# Mutating a nanobody against a histidine phosphatase family protein

The starting design is a nanobody modelled against a patch of strands and loops on its target, a histidine phosphatase family protein from an Alphaproteobacteria bacterium. All structures and binding changes here are computed, and none is confirmed by measurement.

Target: MIIPLKPFYFIRHGETDWNRRNLIMGSQDIPLNEVGFSQAHEASSILANEGFGVIISSPRIRAKQTAEVISKKTNKMILFEEGLAEITWGEAEGQPPDPTKSIFNDADRPPGAETFSAFQGRVVEAIRAVLLREKIPLIVSHGGVFKALTYYLGYQDLRSSNCTPYLFKPPSEFSRLWLVCPLCQKG

Starting design: EVQLVESGGGLVQAGDSLRLSCTASGRIPRNSISAWFRQAPGKEREFVSVIQWLGGATDYADSVRGRFSISADSAKNTVYLQMNSLKPEDTAVYYCAVARLRGDPDESLEDKIDHWGQGTQVTVSS

Predicted complex (target, then binder):
């Protein structure tokens, strides 16, 4: 499956109380906390003059709430994409992460969790489908989705902080490498 | 401003290895890429390898894939090109380049190389 060679934006949802408590969320529908809303407001200012035309959000409430803050600032429509939902963690949901285990290793996946390969497959297909139908979207999603996407693009373990916006630039004529560009506050 | 200094070139035999270094005079931001290009006599400058500092993703020209390896050391502001199994066709001046990643979706990276090194000669004899 080949992602269309078009730029797009990506942002991980703002902080939730389970982020603060270092608990695995997965399929659990945990909302933003106050810090998460503040992060989304700051991100909306960074994104205010960026060149996306539509917001494509994961259906999880934490992503929806982040997208809503950005939509209000930028006046862009929100559409939802099921394939952008966070990796499921099965029986590990609500527990602290085990640092001896890797999301990339299927043997490390807890009971009831989707494999990394199945997860990456649905993420790549969702992004491909979005990019086939939208000119330049802002994708609002999750840390696991960012990892799966960037791993697919050749990055080994790139991580996103909550509400750090990124621009993904397609390969140049001399290299097949996608560039993953964090957007900074200007000034 | 930032200046790039390449080192490690020289004359070697086919099949030998060399390690090129490119040291920046100032800190390279993590939102940058570093690249190696080369130019053989009478030929156009061609891409060799690239690394994105953030996340360490790399790519290579097909002519060097599997033989060359790019790496970066942020503590030393240095990018390396390990060149193994050298061939006479690898003879060229090798240039280090740095570009800052920008938030403009339409801007290509090669159009906006910020800094070029002076080059280091690699000569591979048969």
């Amino acid at each position: 499956m080949i992602i269309p060679l078009k730029p797009f934006y990506f942002i991980r949802h703002g902080e939730t109380d389970w982020n603060r408590r270092n608990l695995i969320m997965g399929s659990q529908d945990i909302p933003l906390n106050e810090v998460g809303f503040s992060q989304a407001h700051e991100a909306s200012s960074i994104l205010a003059n960026e060149g996306f035309g539509v917001i494509i959000s994961s259906p999880r409430i934490r992503a929806k709430q982040t997208a809503e803050v950005i939509s209000k600032k930028t006046n862009k429509m929100i559409l939802f994409e099921e394939g952008l939902a966070e990796i499921t963690w099965g029986e590990a949901e609500g527990q602290p992460p085990d640092p001896t285990k890797s999301i990339f290793n299927d043997a490390d996946r807890p009971p009831g969790a989707e494999t990394f390969s199945a997860f990456q497959g649905r993420v790549v297909e969702a992004i491909r489908a979005v990019l086939l139908r939208e000119k330049i979207p802002l994708i609002v999603s999750h840390g696991g989705v960012f990892k799966a996407l960037t791993y697919y693009l050749g990055y080994q373990d790139l991580r996103s902080s909550n509400c750090t916006p990124y621009l993904f630039k397609p390969p140049s004529e001399f290299s097949r490498l996608w560039l993953v560009c964090p957007l900074c506050q200007k000034g | 401003e930032v200046q790039l200094v390449e080192s490690g070139g020289g004359l070697v035999q086919a099949g030998d290895s060399l390690r090129l270094s490119c040291t920046a005079s100032g800190r390279i931001p993590r939102n940058s890429i570093s690249a190696w290009f080369r130019q053989a006599p009478g030929k156009e400058r061609e891409f060799v390898s690239v690394i994105q500092w953030l996340g360490g993703a790399t790519d290579y020209a097909d002519s060097v894939r599997g033989r060359f390896s790019i790496s970066a050391d942020s503590a030393k502001n240095t990018v390396y090109l390990q060149m193994n199994s050298l061939k006479p066709e690898d003879t060229a001046v090798y240039y280090c380049a740095v570009a800052r990643l920008r938030g403009d979706p339409d801007e290509s990276l090669e159009d906006k190389i910020d800094h070029w090194g002076q080059g280091t000669q690699v000569t591979v004899s048969s």

Numbering runs sequentially along each chain, not by an antibody scheme, and residues belong to the nanobody unless marked as the target's. CDR2 covers target Tyr155, Leu158 and Leu177. CDR3 lies against target Pro7, Leu167, Leu179 and Cys181, and its backbone hydrogen-bonds to target Lys169. Framework residues Phe37 and Phe47 meet target Phe174.

Each mutant is built from and compared with the template, meaning the best design so far.

1. Tyrosine goes in place of Ile33, a CDR1 residue that grazes target Leu179. The mutant's predicted grip on the target is far looser than before. It cannot be placed reliably, so contacts offer no explanation, though the ring may be too bulky.

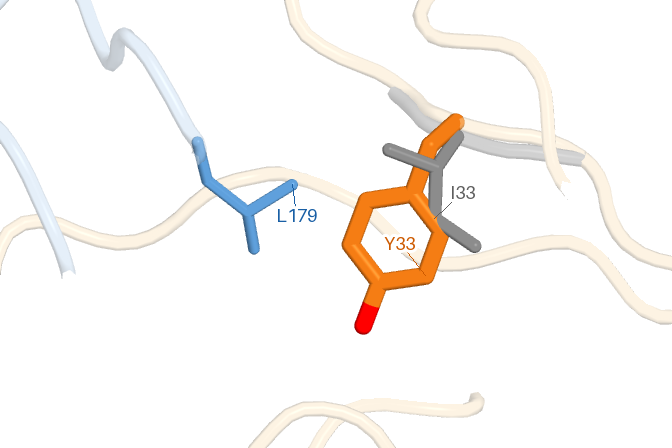
Tyrosine (orange) in place of Ile33 (gray), with target Leu179 (blue). Each close-up shows one of several predicted models, with close polar atoms joined by dashes; a bond that most other predictions lack is treated as absent in the text.

2. Leucine goes in place of Gln52, which hydrogen-bonds to target Tyr155 and the target Val180 backbone, and valine in place of Pro105, which rests on target Pro7 and Leu167. The pair compromises predicted affinity. The binding geometry is uncertain, and neither mutation can be blamed alone.

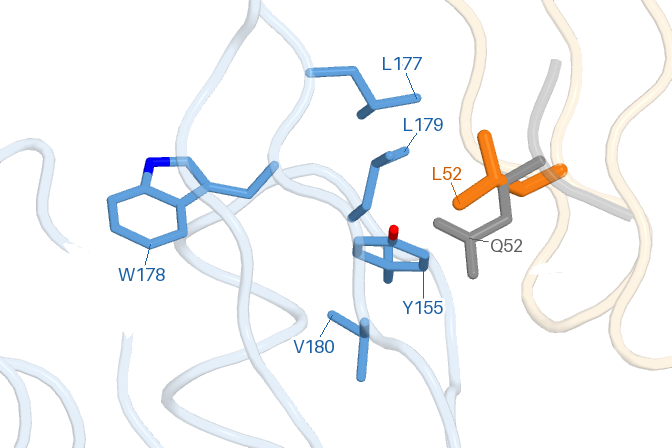
Leucine in place of Gln52, with target Tyr155, Leu177 and Val180.

3. Proline goes in place of Leu54, which contacts target Leu158 and Pro182, and serine in place of Asp104, whose backbone hydrogen-bonds to target Lys169. Modelled binding parallels the template's. Pro54 keeps only target Leu158, Ser104 loses the hydrogen bond, and Glu110 loses one to target Ser172, suggesting that the lost contacts are dispensable.

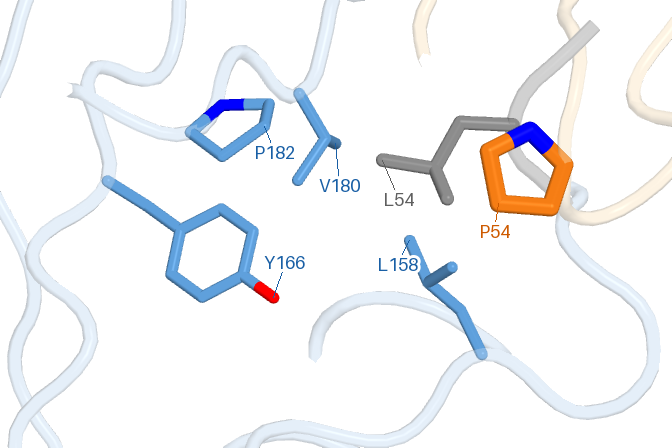
Proline in place of Leu54, with target Leu158 and Pro182.

4. Alanine goes in place of Gly55, which skims target Tyr155, Gln156 and Leu158. The mutant is predicted to be a weaker binder than the template. Its methyl group meets target Tyr155 and Leu158, but Asn31 leaves target Pro182. Even a small side chain may disturb how the loops sit.

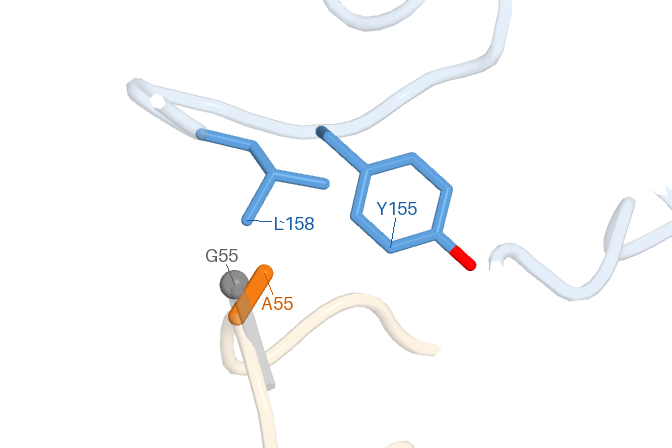
Alanine in place of Gly55, with target Tyr155 and Leu158.

5. Isoleucine goes in place of Gln52, the hydrogen-bond partner of target Tyr155 and Val180. The computed grip is tighter than before, and this mutant becomes the template. Ile52 lies against target Tyr155 and Leu177, while Ile33 gains target Leu179 and Asp59 gains target Leu177. Covering this nonpolar surface apparently outweighs losing glutamine's hydrogen bonds and the contacts with target Pro182 and Ser172.

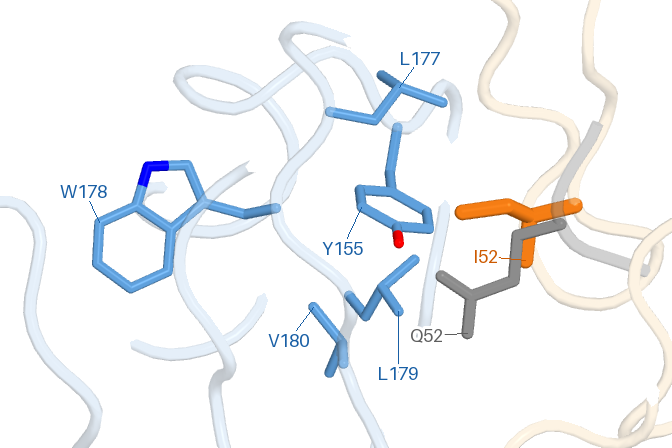
Isoleucine in place of Gln52, with target Tyr155, Leu177 and Val180.

6. Glutamate goes in place of Gly56, which brushes target Gln156. The mutation is expected to spare affinity, and the template stays. Glu56 makes the same faint contact, so its charge probably remains in solvent.

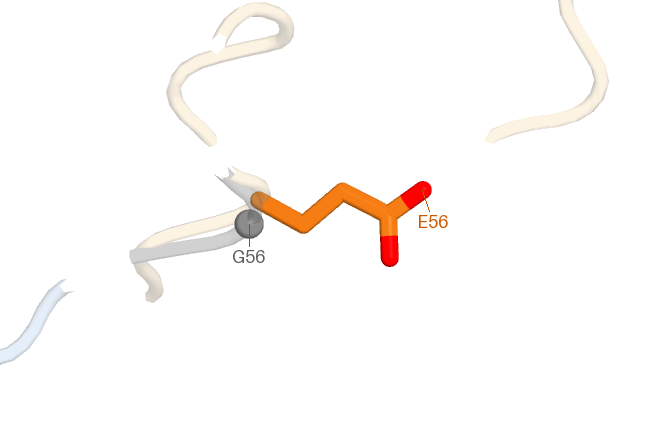
Glutamate in place of Gly56, with no target residue close enough to draw.

7. Alanine goes in place of Gly55, which now shares a backbone hydrogen bond with target Gln156, and phenylalanine in place of Leu101, which sits on target Leu179 and Cys181. Predicted binding falls far short of the template's, and no dependable arrangement emerges. Alanine was already unfavorable alone, and the larger ring may add crowding.

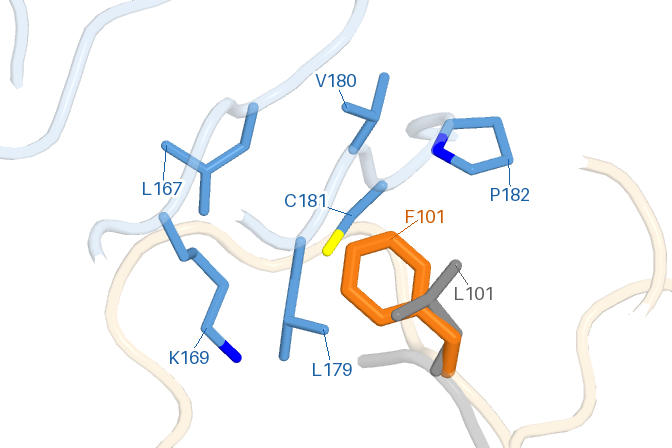
Phenylalanine in place of Leu101, overlaid on the template's pose, with target Leu179 and Cys181.

8. Phenylalanine goes in place of Ile52, which touches target Tyr155 and Leu177, and methionine in place of Leu101, over target Leu179 and Cys181. The mutant is computed to be a far weaker binder. Its placement is unresolved, but both replacements are hydrophobic, so shape probably matters at one or both sites.

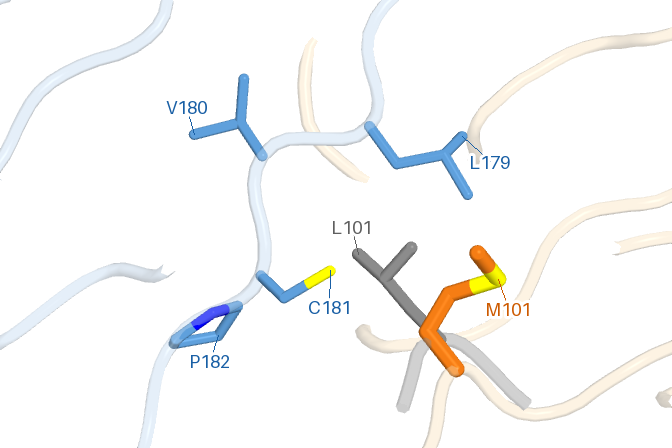
Methionine in place of Leu101, overlaid on the template's pose, with target Leu179 and Cys181.

9. Proline goes in place of Leu101, and arginine in place of Pro105. The old residues cover target Leu179 and Cys181, and target Pro7 and Leu167, respectively. The predicted grip is far looser, with no trustworthy structure to inspect. Proline may distort CDR3, or arginine may bring charge onto a nonpolar patch.

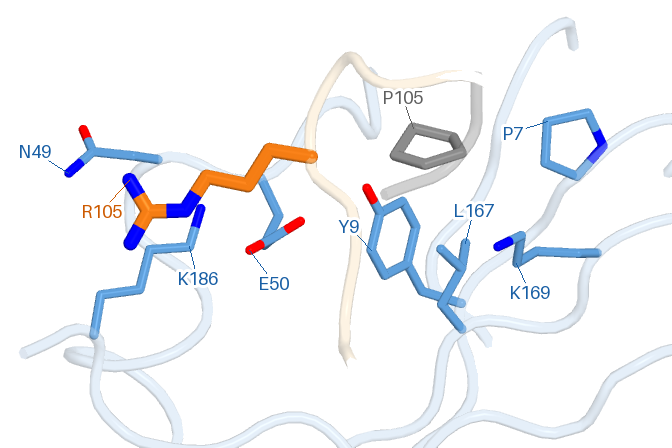
Arginine in place of Pro105, overlaid on the template's pose, with target Pro7 and Leu167.

10. Asparagine goes in place of Gly55, the backbone partner of target Gln156. The mutation severely compromises predicted affinity. Its contacts cannot be assigned with confidence, but this loop may need the compactness or backbone freedom of glycine.

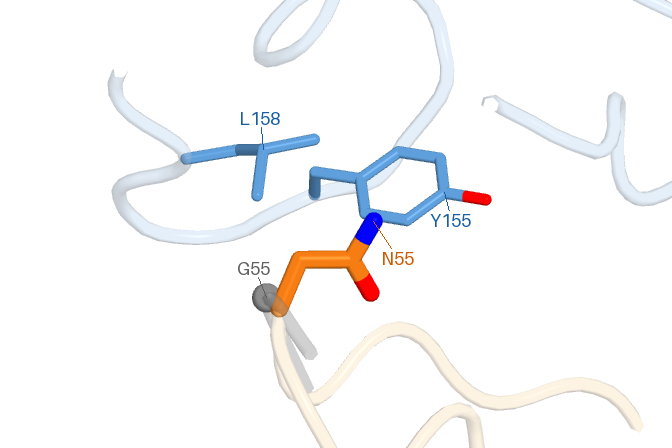
Asparagine in place of Gly55, overlaid on the template's pose, with target Tyr155 and Leu158.

11. Tryptophan goes in place of Ala57, which nestles against target Tyr155 and Leu177, and tyrosine in place of Asp104, whose backbone bonds to target Lys169. The mutant greatly underperforms the template in modelled binding, and its orientation is uncertain. Tryptophan may overfill alanine's space, although tyrosine could also contribute.

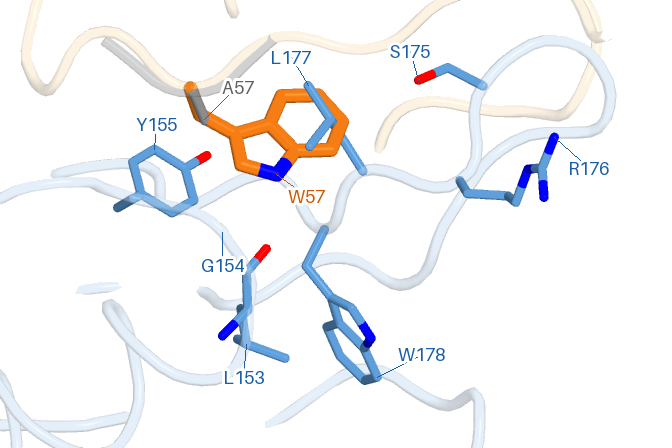
Tryptophan in place of Ala57, overlaid on the template's pose, with target Tyr155 and Leu177.

12. Methionine goes in place of Ile52, which spans target Tyr155 and Leu177. The mutant is no different from the template in predicted binding and is not kept. Met52 retains only target Tyr155. Other losses, including Gly55's hydrogen bond, may be offset as Asn31 and Leu54 regain target Pro182.

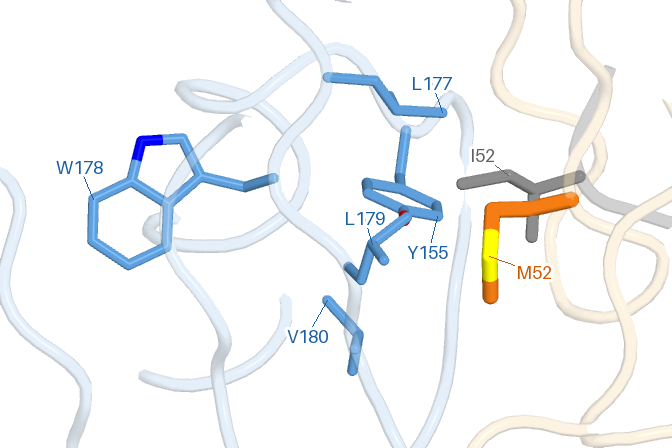
Methionine in place of Ile52, with target Tyr155 and Leu177.

13. Valine goes in place of Ile52, against target Tyr155 and Leu177, and isoleucine in place of Pro105, against target Pro7 and Leu167. The modelled grip is tighter than before, making this the template. Val52 gives up target Leu177, while Ile105 keeps proline's partners and adds target Ile136. That longer hydrophobic reach plausibly helps, though this pair alone cannot separate the two effects.

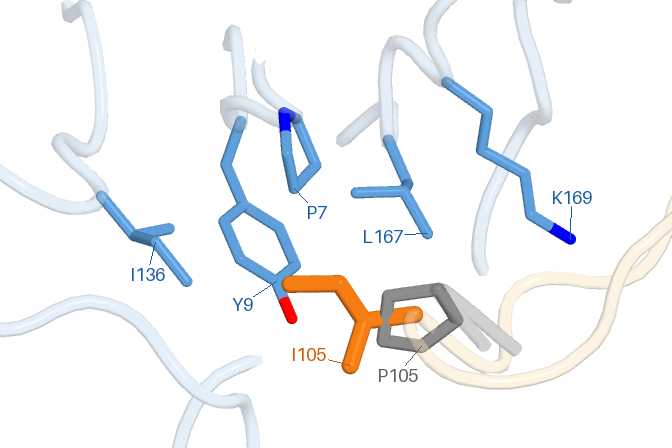
Isoleucine in place of Pro105, with target Pro7, Ile136 and Leu167.

14. Leucine goes in place of Gly55, and aspartate in place of Arg102. The old residues make backbone hydrogen bonds to target Gln156 and Lys169, respectively. The pair sharply compromises computed affinity. Both bonds disappear, and Leu55 presses on target Tyr155 and Leu158 while Leu54 loses the latter. This fits a need for glycine, though aspartate may share the blame.

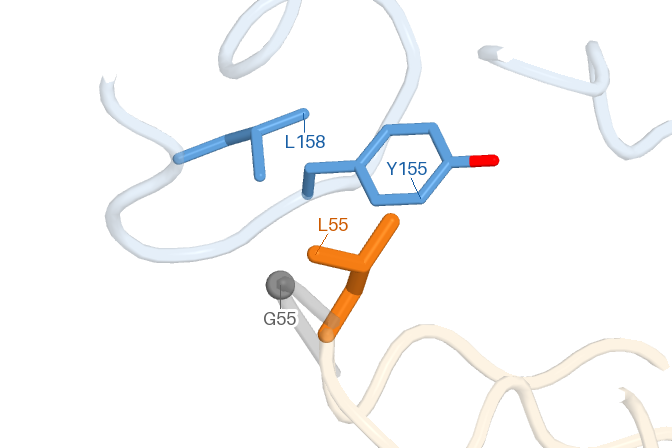
Leucine in place of Gly55, with target Tyr155 and Leu158.

15. Valine goes in place of Gly103, which lightly touches target Glu50, Leu167, Cys181 and Leu183, and proline in place of Ile105, which covers target Pro7, Ile136 and Leu167. Predicted binding falls far below the template's. Val103 gains packing against target Leu183, but the target Ile136 contact and Gly55's hydrogen bond vanish. Shorter reach at 105, a stiffer loop, or both may be responsible.

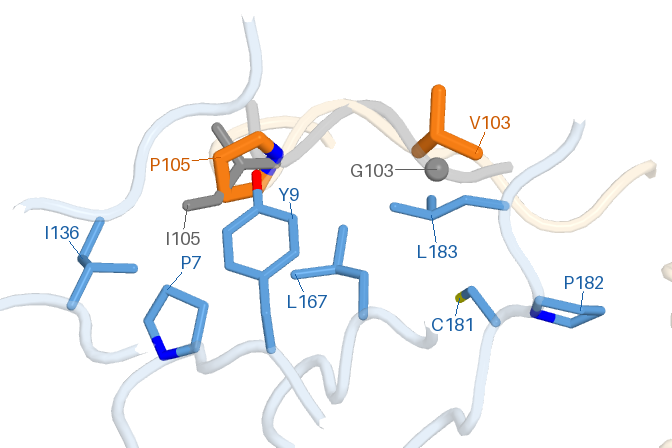
Proline in place of Ile105 and valine in place of Gly103, with target Pro7, Ile136, Leu167 and Leu183.

16. Asparagine goes in place of Gly56, at the edge of target Gln156. The mutant is expected to bind no differently from the template, which stays. Asn56 remains peripheral, and Ile33's renewed contact with target Leu179 seems to add little.

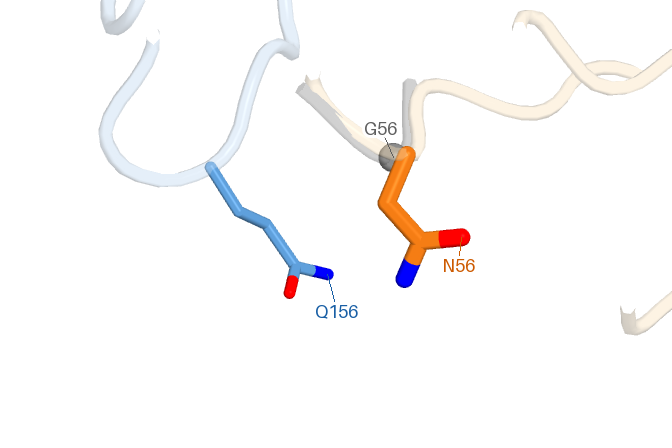
Asparagine in place of Gly56, with target Gln156.

17. Proline goes in place of Leu109, now only grazing target Phe174 and Leu179, and phenylalanine in place of Glu110, which leans on target Phe174. The predicted grip is tighter than before, and both mutations are kept. Pro109 settles on target Leu179 and Phe110 on target Phe174 and Ser175, although Phe47 and Asp59 each lose some packing. Aromatic contact, removal of a negative charge near target Glu173, and proline's rigidity could each contribute.

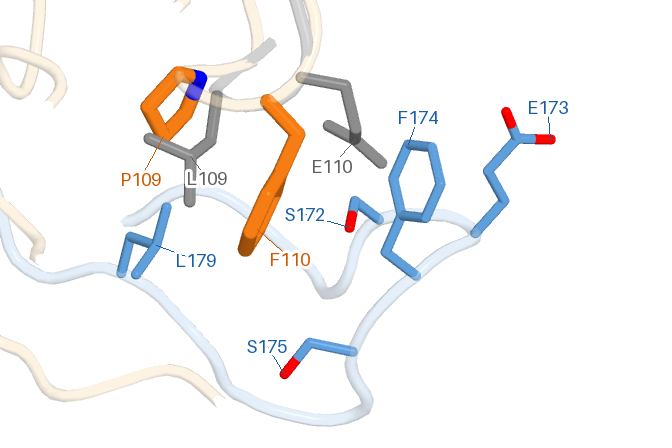
Phenylalanine in place of Glu110 and proline in place of Leu109, with target Phe174, Ser175 and Leu179.

The best design overall is mutant 17, carrying Val52, Ile105, Pro109 and Phe110. Its interface is modelled with confidence, and it is predicted to bind far better than the starting design.

Final design: EVQLVESGGGLVQAGDSLRLSCTASGRIPRNSISAWFRQAPGKEREFVSVIVWLGGATDYADSVRGRFSISADSAKNTVYLQMNSLKPEDTAVYYCAVARLRGDIDESPFDKIDHWGQGTQVTVSS

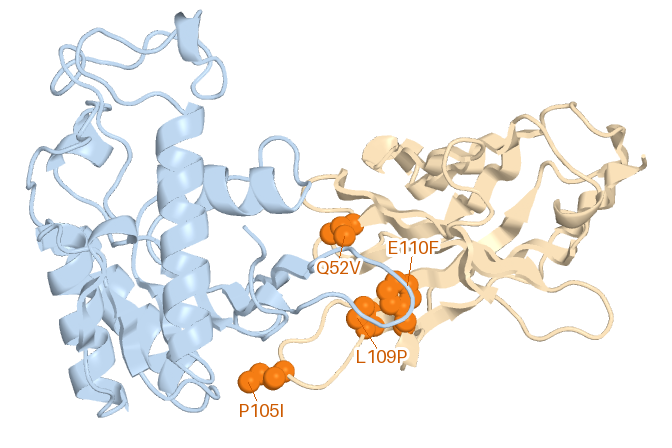
The final complex, with the target pale blue, the nanobody pale orange and the side chains that differ from the start as orange spheres.

Against this target, the predictions favor hydrophobic side chains of fitting shape. Position 52 does well with beta-branched valine or isoleucine against target Tyr155, and methionine is tolerated. The favored CDR3 has Leu101 on target Leu179 and Cys181, Ile105 on target Pro7, Tyr9, Gly51 and Leu167, Pro109 on target Leu179, and Phe110 on target Phe174. Support for these CDR3 choices comes only from paired mutations.

Polar contacts frame this packing in the best design: the CDR3 backbone holds target Lys169, Asp59 hydrogen-bonds to target Ser175 and Arg176, and Asp62 forms a salt bridge with target Arg176. Position 56 accepts polar side chains without benefit.

The predictions argue against replacing Gly55 or putting tyrosine at 33. Less certainly, they also disfavor replacing Leu101 and adding bulky rings at 52 or 57.